# Fitting a minibinder to the helices and strands of an Mrr domain

The chemical problem at this site was to cover a greasy surface without stranding the polar groups scattered through it. Its helices were rich in leucine and other nonpolar residues, while the neighbouring strands mixed hydrophobic side chains with acidic ones. The target was a restriction endonuclease type IV Mrr domain-containing protein from Pseudomonadota, possibly just one domain of it, and the binder was a 70-residue helical miniprotein. All structures and outcomes here were computed from predicted models of the interface, and none was measured.

Target sequence: MVLEQIDGVIELNGQIHLVEMKWLNSPVGMAEFTPHLYRLFSRTDAHGIFIATNGYTDAVMTECRNILNKKTMFLCSLHEFVMLLQRQGDLVEFLKRKSAAASIDKNPFLEILF

Starting binder: MSEALKILFEMVREDEPEENSFASIVMFLYGSYKILQNPNLTEEEVKEIFKKGRELAKANKDQFEKVIKQ

Predicted structure:
């Protein structure tokens, strides 16, 4: 797909977030997830954000939990982002709450709906 | 890829030829979300979804541009 990957950077309060979005017809597997991890671990100061249209495999979800001891990252569903957009929710607050769930509660999958 | 998703992608590409524009991303996210919930939508229903996606892009543009860096 022409739009199967979008990469970006968000900076909030001096914290860099590496963002990856994938438009896949199937759940994101390790083959698609691993390049993002490589980019994330190449920077000591970066947090990770991954967004997928069709969810993630169990292998990806397990690996994400395992790396939280070394890196803060979180996973977003299409549902979360669409709800944020429809309600015109506070993007800064969304990012803060997702990051806290990942870093403090070790839950990178917490779905936050405004 | 379902026929509804193909129709959506064609409509968005015609309206927003620049790939990865904020508007095209929002229309793809919203449209994909609605179509995945009901893959048997008619073309007219997909057209309504496309229009709503475009409205969402406009409504959120100012906030998102303040946070996103290139």
């Amino acid at each position: 797909m022409v739009l199967e990957q979008i990469d970006g950077v968000i900076e909030l309060n001096g914290q860099i977030h590496l963002v990856e979005m994938k438009w896949l017809n199937s759940p994101v597997g390790m083959a698609e997830f691993t390049p993002h991890l490589y980019r994330l671990f190449s920077r000591t100061d970066a947090h990770g954000i991954f967004i997928a249209t069709n969810g993630y495999t169990d292998a990806v979800m397990t690996e994400c939990r395992n790396i939280l001891n070394k890196k803060t990252m979180f996973l977003c569903s299409l549902h979360e982002f669409v709800m944020l957009l429809q309600r015109q929710g506070d993007l800064v607050e969304f990012l803060k709450r997702k990051s806290a769930a990942a870093s403090i509660d070790k839950n990178p999958f917490l779905e936050i709906l405004f | 890829m379902s026929e509804a998703l193909k129709i959506l992608f064609e409509m968005v590409r015609e309206d927003e030829p620049e790939e990865n524009s904020f508007a095209s991303i929002v229309m793809f996210l919203y449209g994909s979300y609605k179509i995945l919930q009901n893959p048997n939508l008619t073309e007219e229903e997909v057209k309504e979804i496309f229009k709503k996606g475009r409205e969402l892009a406009k409504a959120n543009k100012d906030q998102f541009e303040k946070v996103i860096k290139q």

Each variant was built on the best design so far, the incumbent, and compared with it.

## The second and third helices

The first mutation was I25->L, in the binder's second helix, where isoleucine lay against target I6 and M21. The variant ranked about level with the starting design, which stayed the incumbent. Leucine kept M21 but left I6, as did binder N20. The two isomers are equally greasy, which may explain why the change mattered little here.

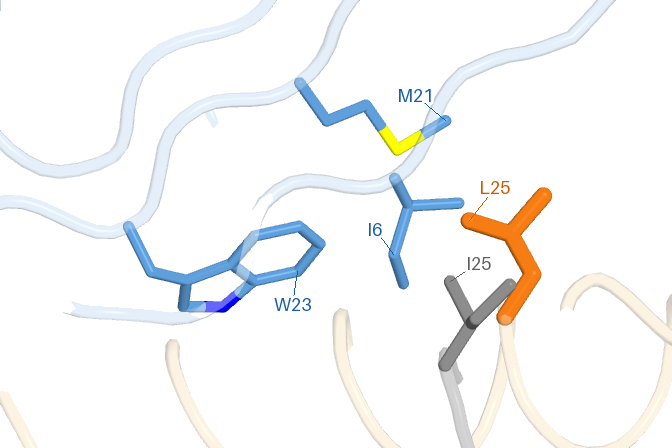
I25->L beside target I6, M21 and W23, with the old side chain gray, the new one orange and target residues blue. Dashes in these pictures mark polar contacts in a single prediction; the text follows the consensus of the predictions, so the two can differ.

L56->V and Q63->L came together in the third helix. Binder L56 had rested on target L85 and Q86, and Q63 had hydrogen-bonded to the backbone of target G89 and L91. The pair was predicted to bind far worse, and no reliable placement emerged. Valine has a shorter reach and leucine has no side-chain amide to offer a backbone, so either could have been responsible.

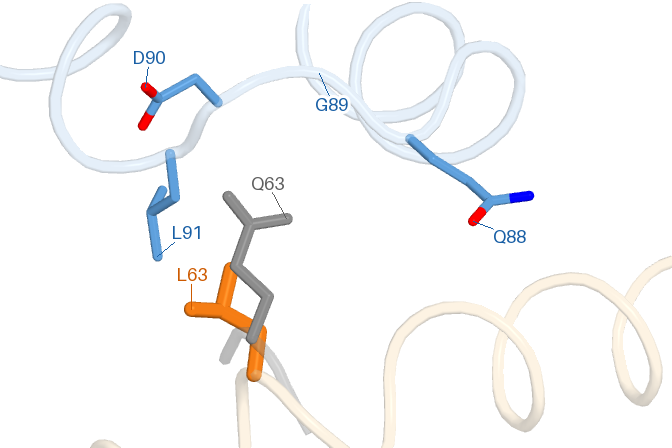
Q63->L, laid onto the earlier design's pose, near target Q88, G89, D90 and L91.

Back in the second helix, S32->L was paired with L36->S. The serine had only grazed target W23 and L78, and the leucine was similarly loose against target T53, N54 and L78. This variant scored far below the incumbent and could not be docked with confidence. Such light contacts hardly explain the loss, though leucine may have been too bulky at 32.

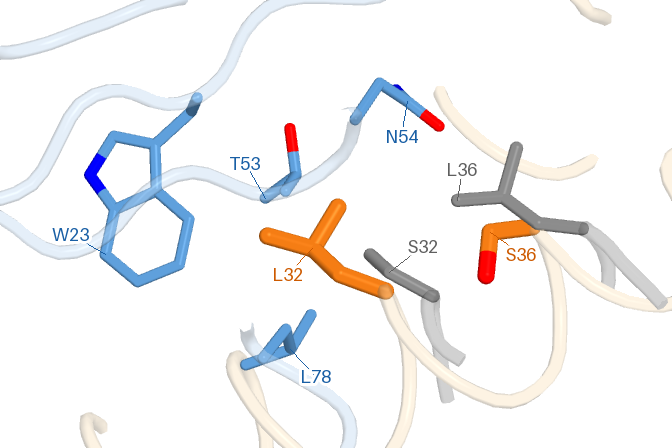
S32->L and L36->S with target W23, T53, N54 and L78.

Q63->F, made alone, replaced the glutamine that bonded to the backbone of target G89 and L91. It was expected to reduce affinity sharply, and the model settled on no trustworthy complex. Like leucine, phenylalanine cannot make those hydrogen bonds, which suggested that this spot needed a polar partner.

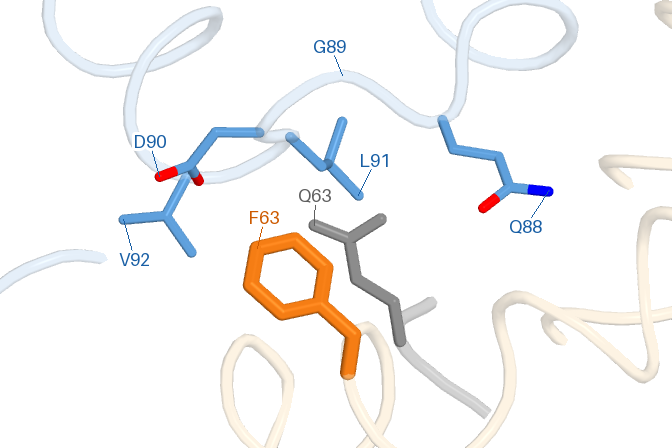
Q63->F among target Q88, G89, D90, L91 and V92.

The next variant combined F9->E, in the first helix, with N60->I, in the third. Binder F9 had just brushed target M1, whereas N60 both lay against target L85 and hydrogen-bonded to its backbone. It ranked far lower, with an uncertain binding mode. Isoleucine could supply nonpolar contact but not the hydrogen bond, although the new charge at 9 may also have hurt.

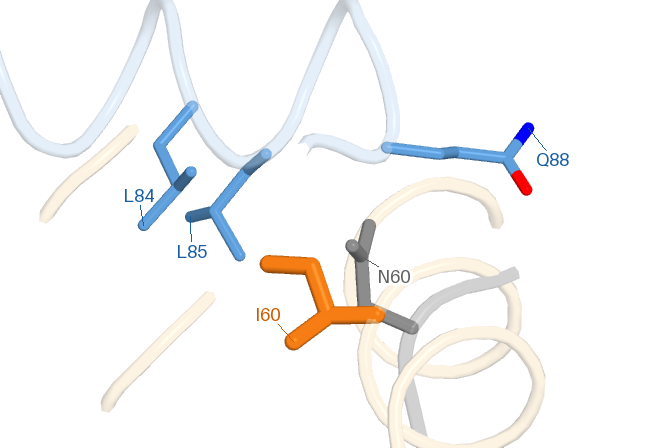
N60->I, laid onto the earlier design's pose, beside target L84, L85 and Q88.

F9->K and N60->H altered the same two residues, the ring near target M1 and the amide on target L85. This variant was predicted to bind worse than the incumbent and also lacked a dependable placement. Histidine can donate a hydrogen bond, but perhaps not with asparagine's geometry. Again the two mutations could not be separated.

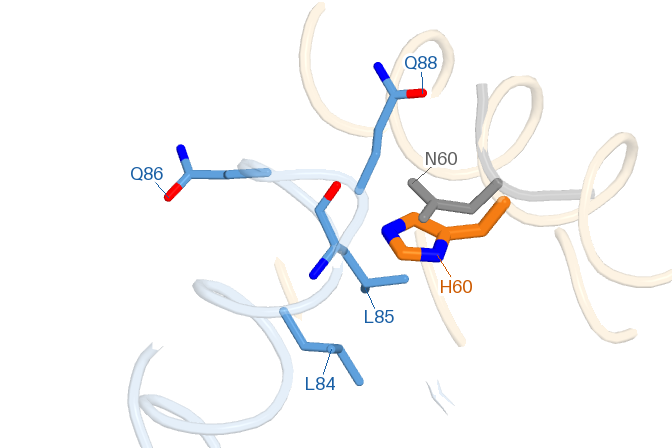
N60->H, laid onto the earlier design's pose, with target L84, L85, Q86 and Q88.

F64->N changed the third-helix residue that sat on target L85 and L91. The variant scored far below the starting design, still the incumbent, and gave no convincing complex. A small polar amide was probably a poor substitute for an aromatic ring against leucines.

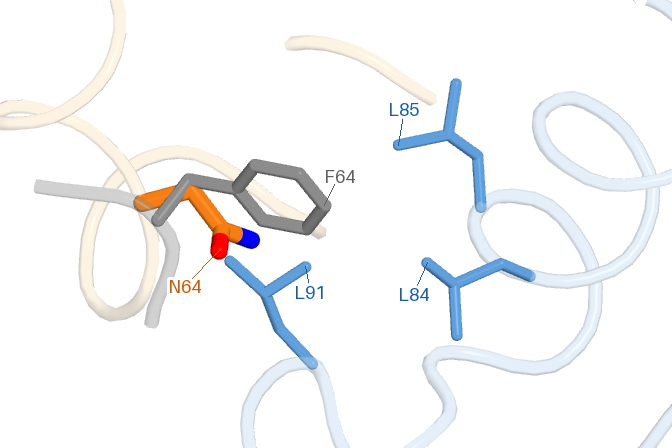
F64->N, laid onto the earlier design's pose, facing target L84, L85 and L91.

## Around target F81 and the edges of the site

S2->E, at the start of the first helix, came with L29->A, in the middle of the second. Binder S2 had no lasting contact, while L29 pressed on target W23, L78 and F81. The variant was predicted to bind better and became the incumbent. E2 hydrogen-bonded to target N25, A29 touched only F81, and binder I25 now reached F81 too. The smaller side chain may have let the helix settle more snugly, but the new hydrogen bond could equally have supplied the gain.

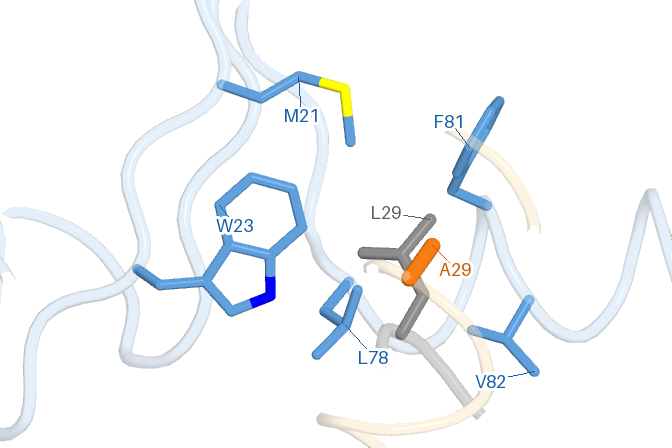
L29->A opposite target M21, W23, L78, F81 and V82.

On that background, A29->W was combined with V67->R. The alanine had touched target F81. The valine, late in the third helix, had lain on target I10 and L91 while its backbone hydrogen-bonded to that of target E11. A large drop in affinity was predicted, and the binder's position became unreliable. Tryptophan may have overfilled its space, and arginine brought a charge to a nonpolar patch.

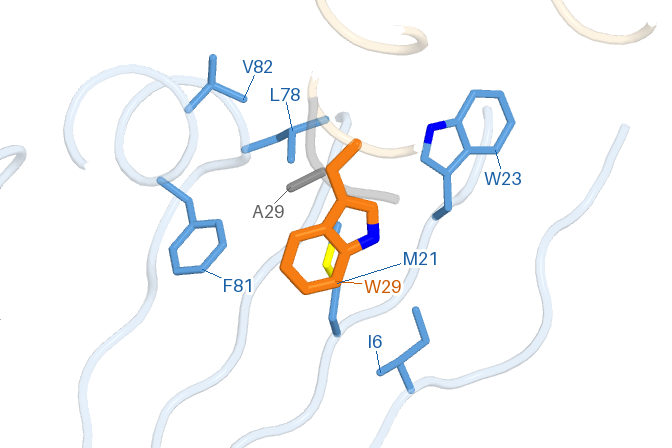
A29->W amid target I6, M21, W23, L78, F81 and V82.

V67->L changed only that valine on target I10 and L91. The variant scored about the same as the incumbent and was not kept. Leucine preserved the contacts and the backbone bond to E11 and added target L12, so the extra carbon seemed to be accommodated without profit in this background.

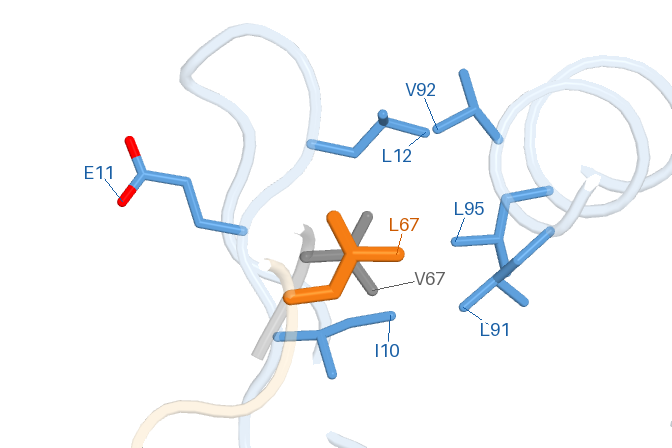
V67->L with target I10, E11, L12, L91, V92 and L95.

V26->W and F64->I changed binder residues that had been touching target L85 and L91, respectively. The result ranked far lower, with no credible docking. Both replacements were hydrophobic, so shape was the likelier problem: too much bulk at 26, the loss of a flat ring at 64, or both.

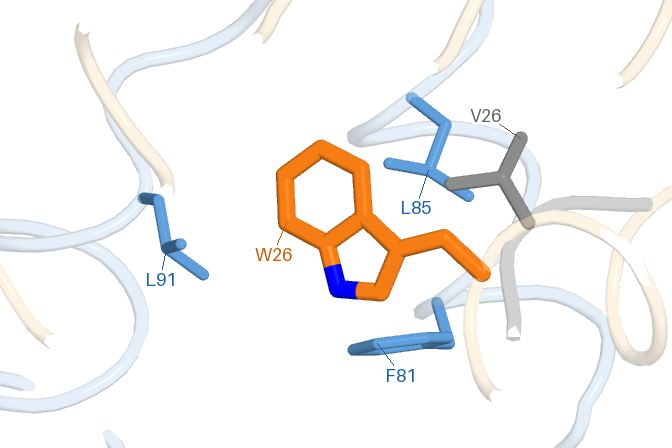
V26->W near target F81, L85 and L91.

In the first helix, E2->T and L5->D replaced the glutamate bonded to target N25 and a leucine lying on target L3. The pair was expected to reduce affinity. T2 made no persistent contact, and D5 only skimmed N25. Losing a hydrogen bond and a hydrophobic contact together plausibly accounted for the decline.

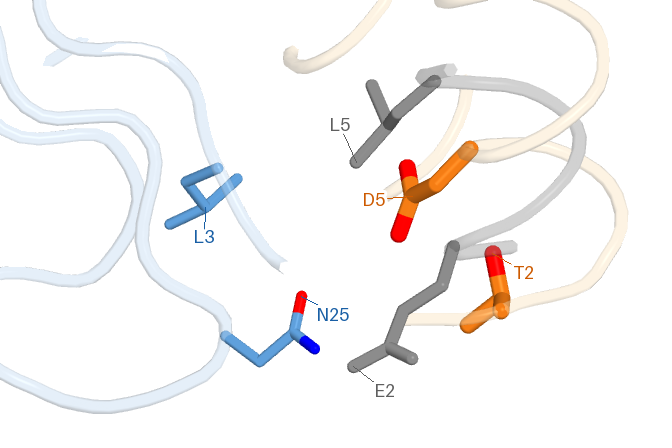
L5->D and E2->T beside target L3 and N25.

A29->N arrived with N60->D, changing the alanine on target F81 and the asparagine bonded to the backbone of target L85. This variant scored far below the incumbent and had no well-defined placement. Aspartate matches asparagine in size but cannot normally donate to a backbone carbonyl, and N29 put a polar group into greasy surroundings. Either could have been costly.

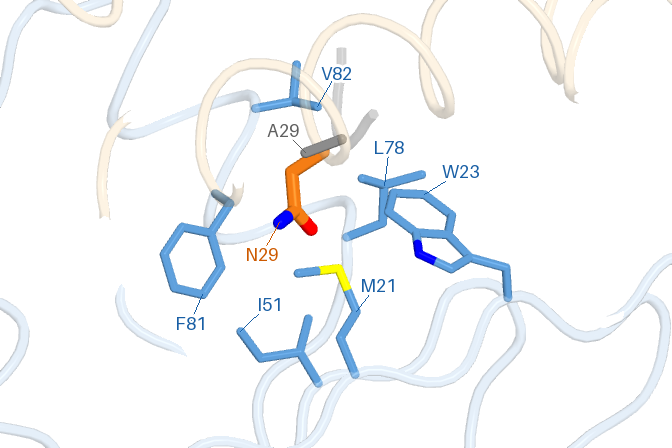
A29->N surrounded by target M21, W23, I51, L78, F81 and V82.

## Along the target's strands

L36->M was paired with K69->P, in the binder's C-terminal tail. L36 had touched target T53. K69 had lain against target E11, formed a salt bridge with it and made a backbone hydrogen bond to target V9. The variant ranked higher and took over as incumbent.

M36 still touched T53, while P69 gave up both polar interactions and lay across V9, I10 and E11. Binder K66 gained target V92, but binder I25 lost M21, Q63 lost its bond to G89, and V67 lost L91. Proline may have stiffened the tail against the strand, though methionine's share was not isolated.

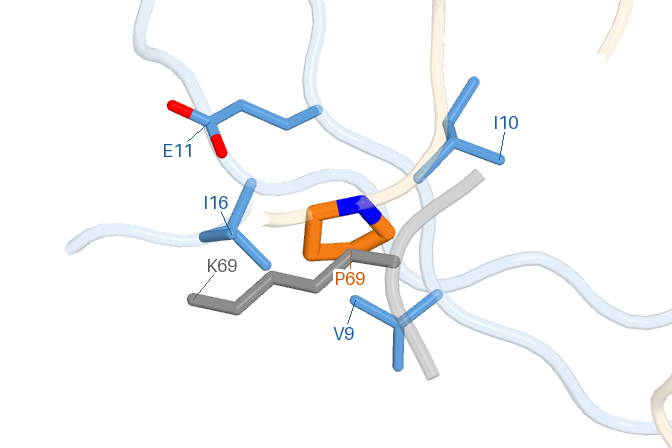
K69->P against target V9, I10, E11 and I16.

F28->M followed, at a second-helix position where the ring sat on target I6 and W23. It was expected to enhance affinity and was carried forward. Methionine kept both contacts and extended to target E4, and binder V67 regained target L91. A flexible nonpolar chain probably followed this uneven strand surface better than a rigid ring.

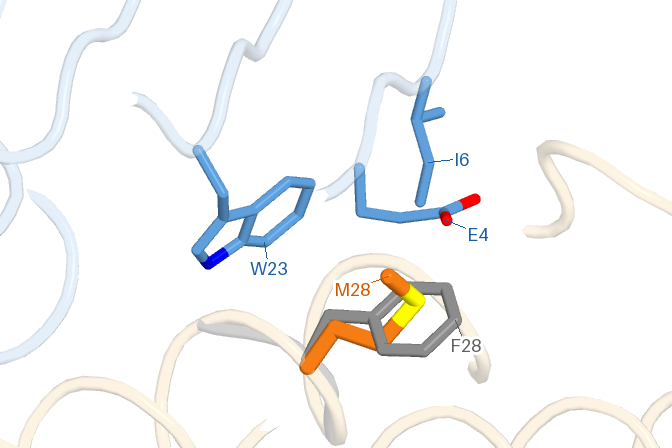
F28->M with target E4, I6 and W23.

M11->L and I25->L were then made together. Binder M11, in the first helix, had no regular contact with the target, and I25 now lay on target I6 and F81. The variant was predicted to bind worse. L11 stayed out of the interface, and L25 kept F81 but traded I6 for M21. Binder F9 lost target L3 and W23, and binder R13 lost its salt bridge to target E4, suggesting that one mutation or both had shifted the first helix.

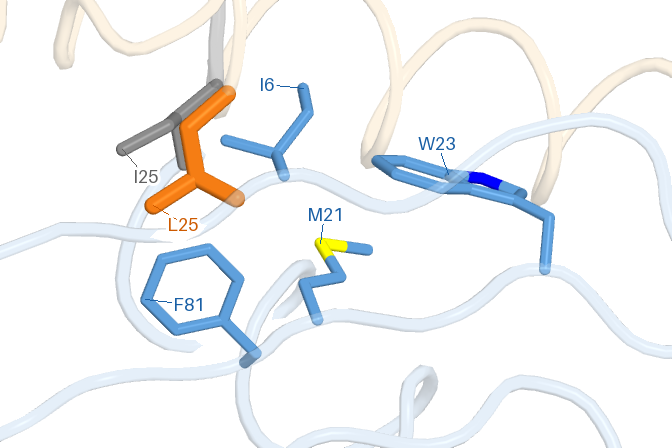
I25->L among target I6, M21, W23 and F81.

Another variant joined I25->L to V67->L, changing the residue on target I6 and F81 and the one on target I10 and L91. It scored below the incumbent. Both leucines kept the old contacts, with L25 adding target M21 and L67 adding target L95. Binder E2 gained target M1, and Q63 gained G89 and D90. However, binder F9 lost L3 and W23, and M28 lost E4, so the weakened hold on the strands may have outweighed the additions.

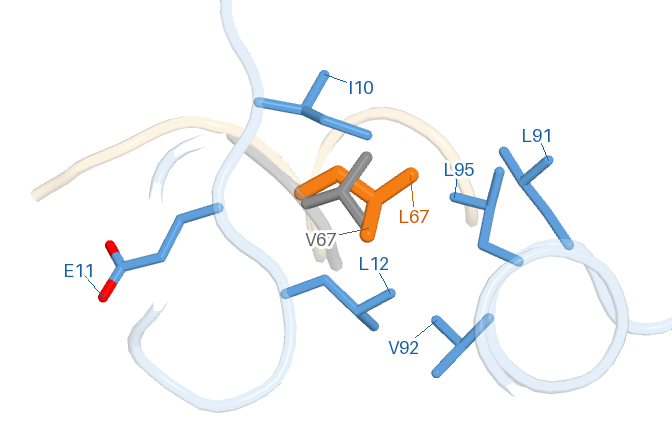
V67->L, in the variant with I25->L, near target I10, E11, L12, L91, V92 and L95.

V67->L was also made alone on this incumbent, whose valine touched target I10 and L91 and shared a backbone bond with E11. It ranked far lower. Leucine kept all of these and added target V92 and L95, and binder Q63 drew closer to target G89, D90 and L91. Across the interface, binder F9 lost target L3, R13 lost E4, and N20 lost I6.

The same mutation had been neutral before L36->M, K69->P and F28->M, so the later design may have had less freedom to absorb its bulk. The contacts did not clearly explain why it fared worse alone than with I25->L.

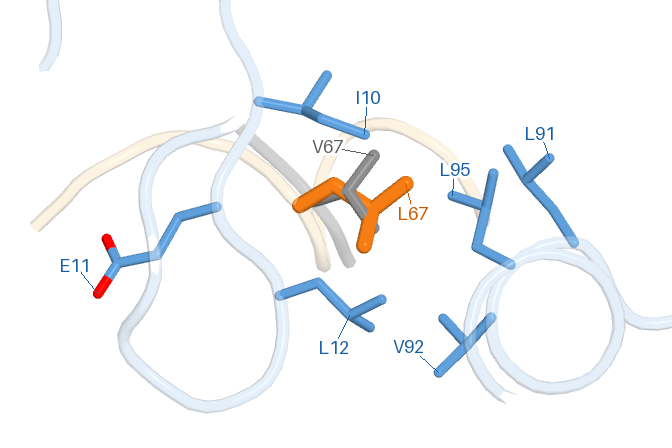
V67->L as a single mutation, with target I10, E11, L12, L91, V92 and L95.

F9->N replaced a first-helix ring that by now lay on target L3, E4 and W23. The mutation was expected to reduce affinity and was not kept. Asparagine held no stable contact, binder R13 and M28 both lost target E4, and binder Y30 lost target Q86. The ring had apparently covered nonpolar surface while steadying its neighbours.

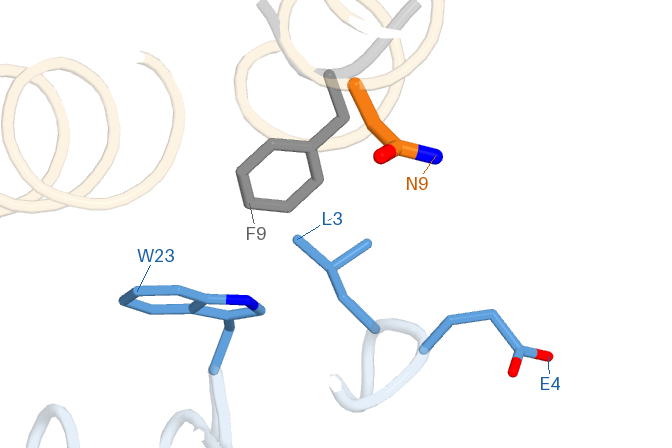
F9->N beside target L3, E4 and W23.

## The whole interface

The best design carried S2->E, F28->M, L29->A, L36->M and K69->P. It was predicted to bind far better than the starting design, and its interface was modelled with confidence.

Final binder: MEEALKILFEMVREDEPEENSFASIVMMAYGSYKIMQNPNLTEEEVKEIFKKGRELAKANKDQFEKVIPQ

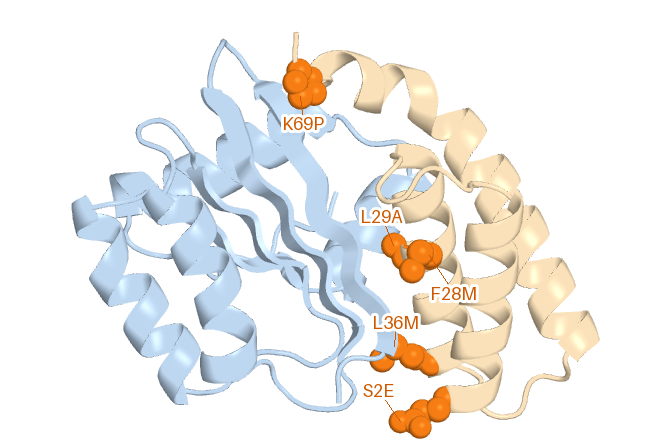
The final complex, with the target pale blue, the binder pale orange and the side chains that differ from the start shown as orange spheres.

On the target's helical side, the predictions favored a large hydrophobic ring at binder 64, against L85 and L91, flanked by amides that bond to the target's backbone: Q63, and probably N60, which was only changed in pairs. Binder V26 and L56 also covered target L85. Binder Y33 spanned target L78, H79, V82 and M83 with a hydrogen bond to H79, but was never varied.

Toward the strands, they favored an aromatic ring at binder 9 and a flexible methionine at 28, both on target W23, with binder R13 paired to target E4. Compact branched residues suited binder 25 and 67, namely isoleucine on target I6 and F81 and valine on target I10 and L91. Glutamate at 2 with alanine at 29, and methionine at 36 with proline at 69, were favored as pairs.

The predictions argued against polar replacements for binder F9 or F64, nonpolar replacements for Q63 and, less certainly, tryptophan at 26 or 29. They also argued against adding bulk just to gain contacts: in the best design, leucine at 67 touched more of the target locally while the far side of the interface loosened.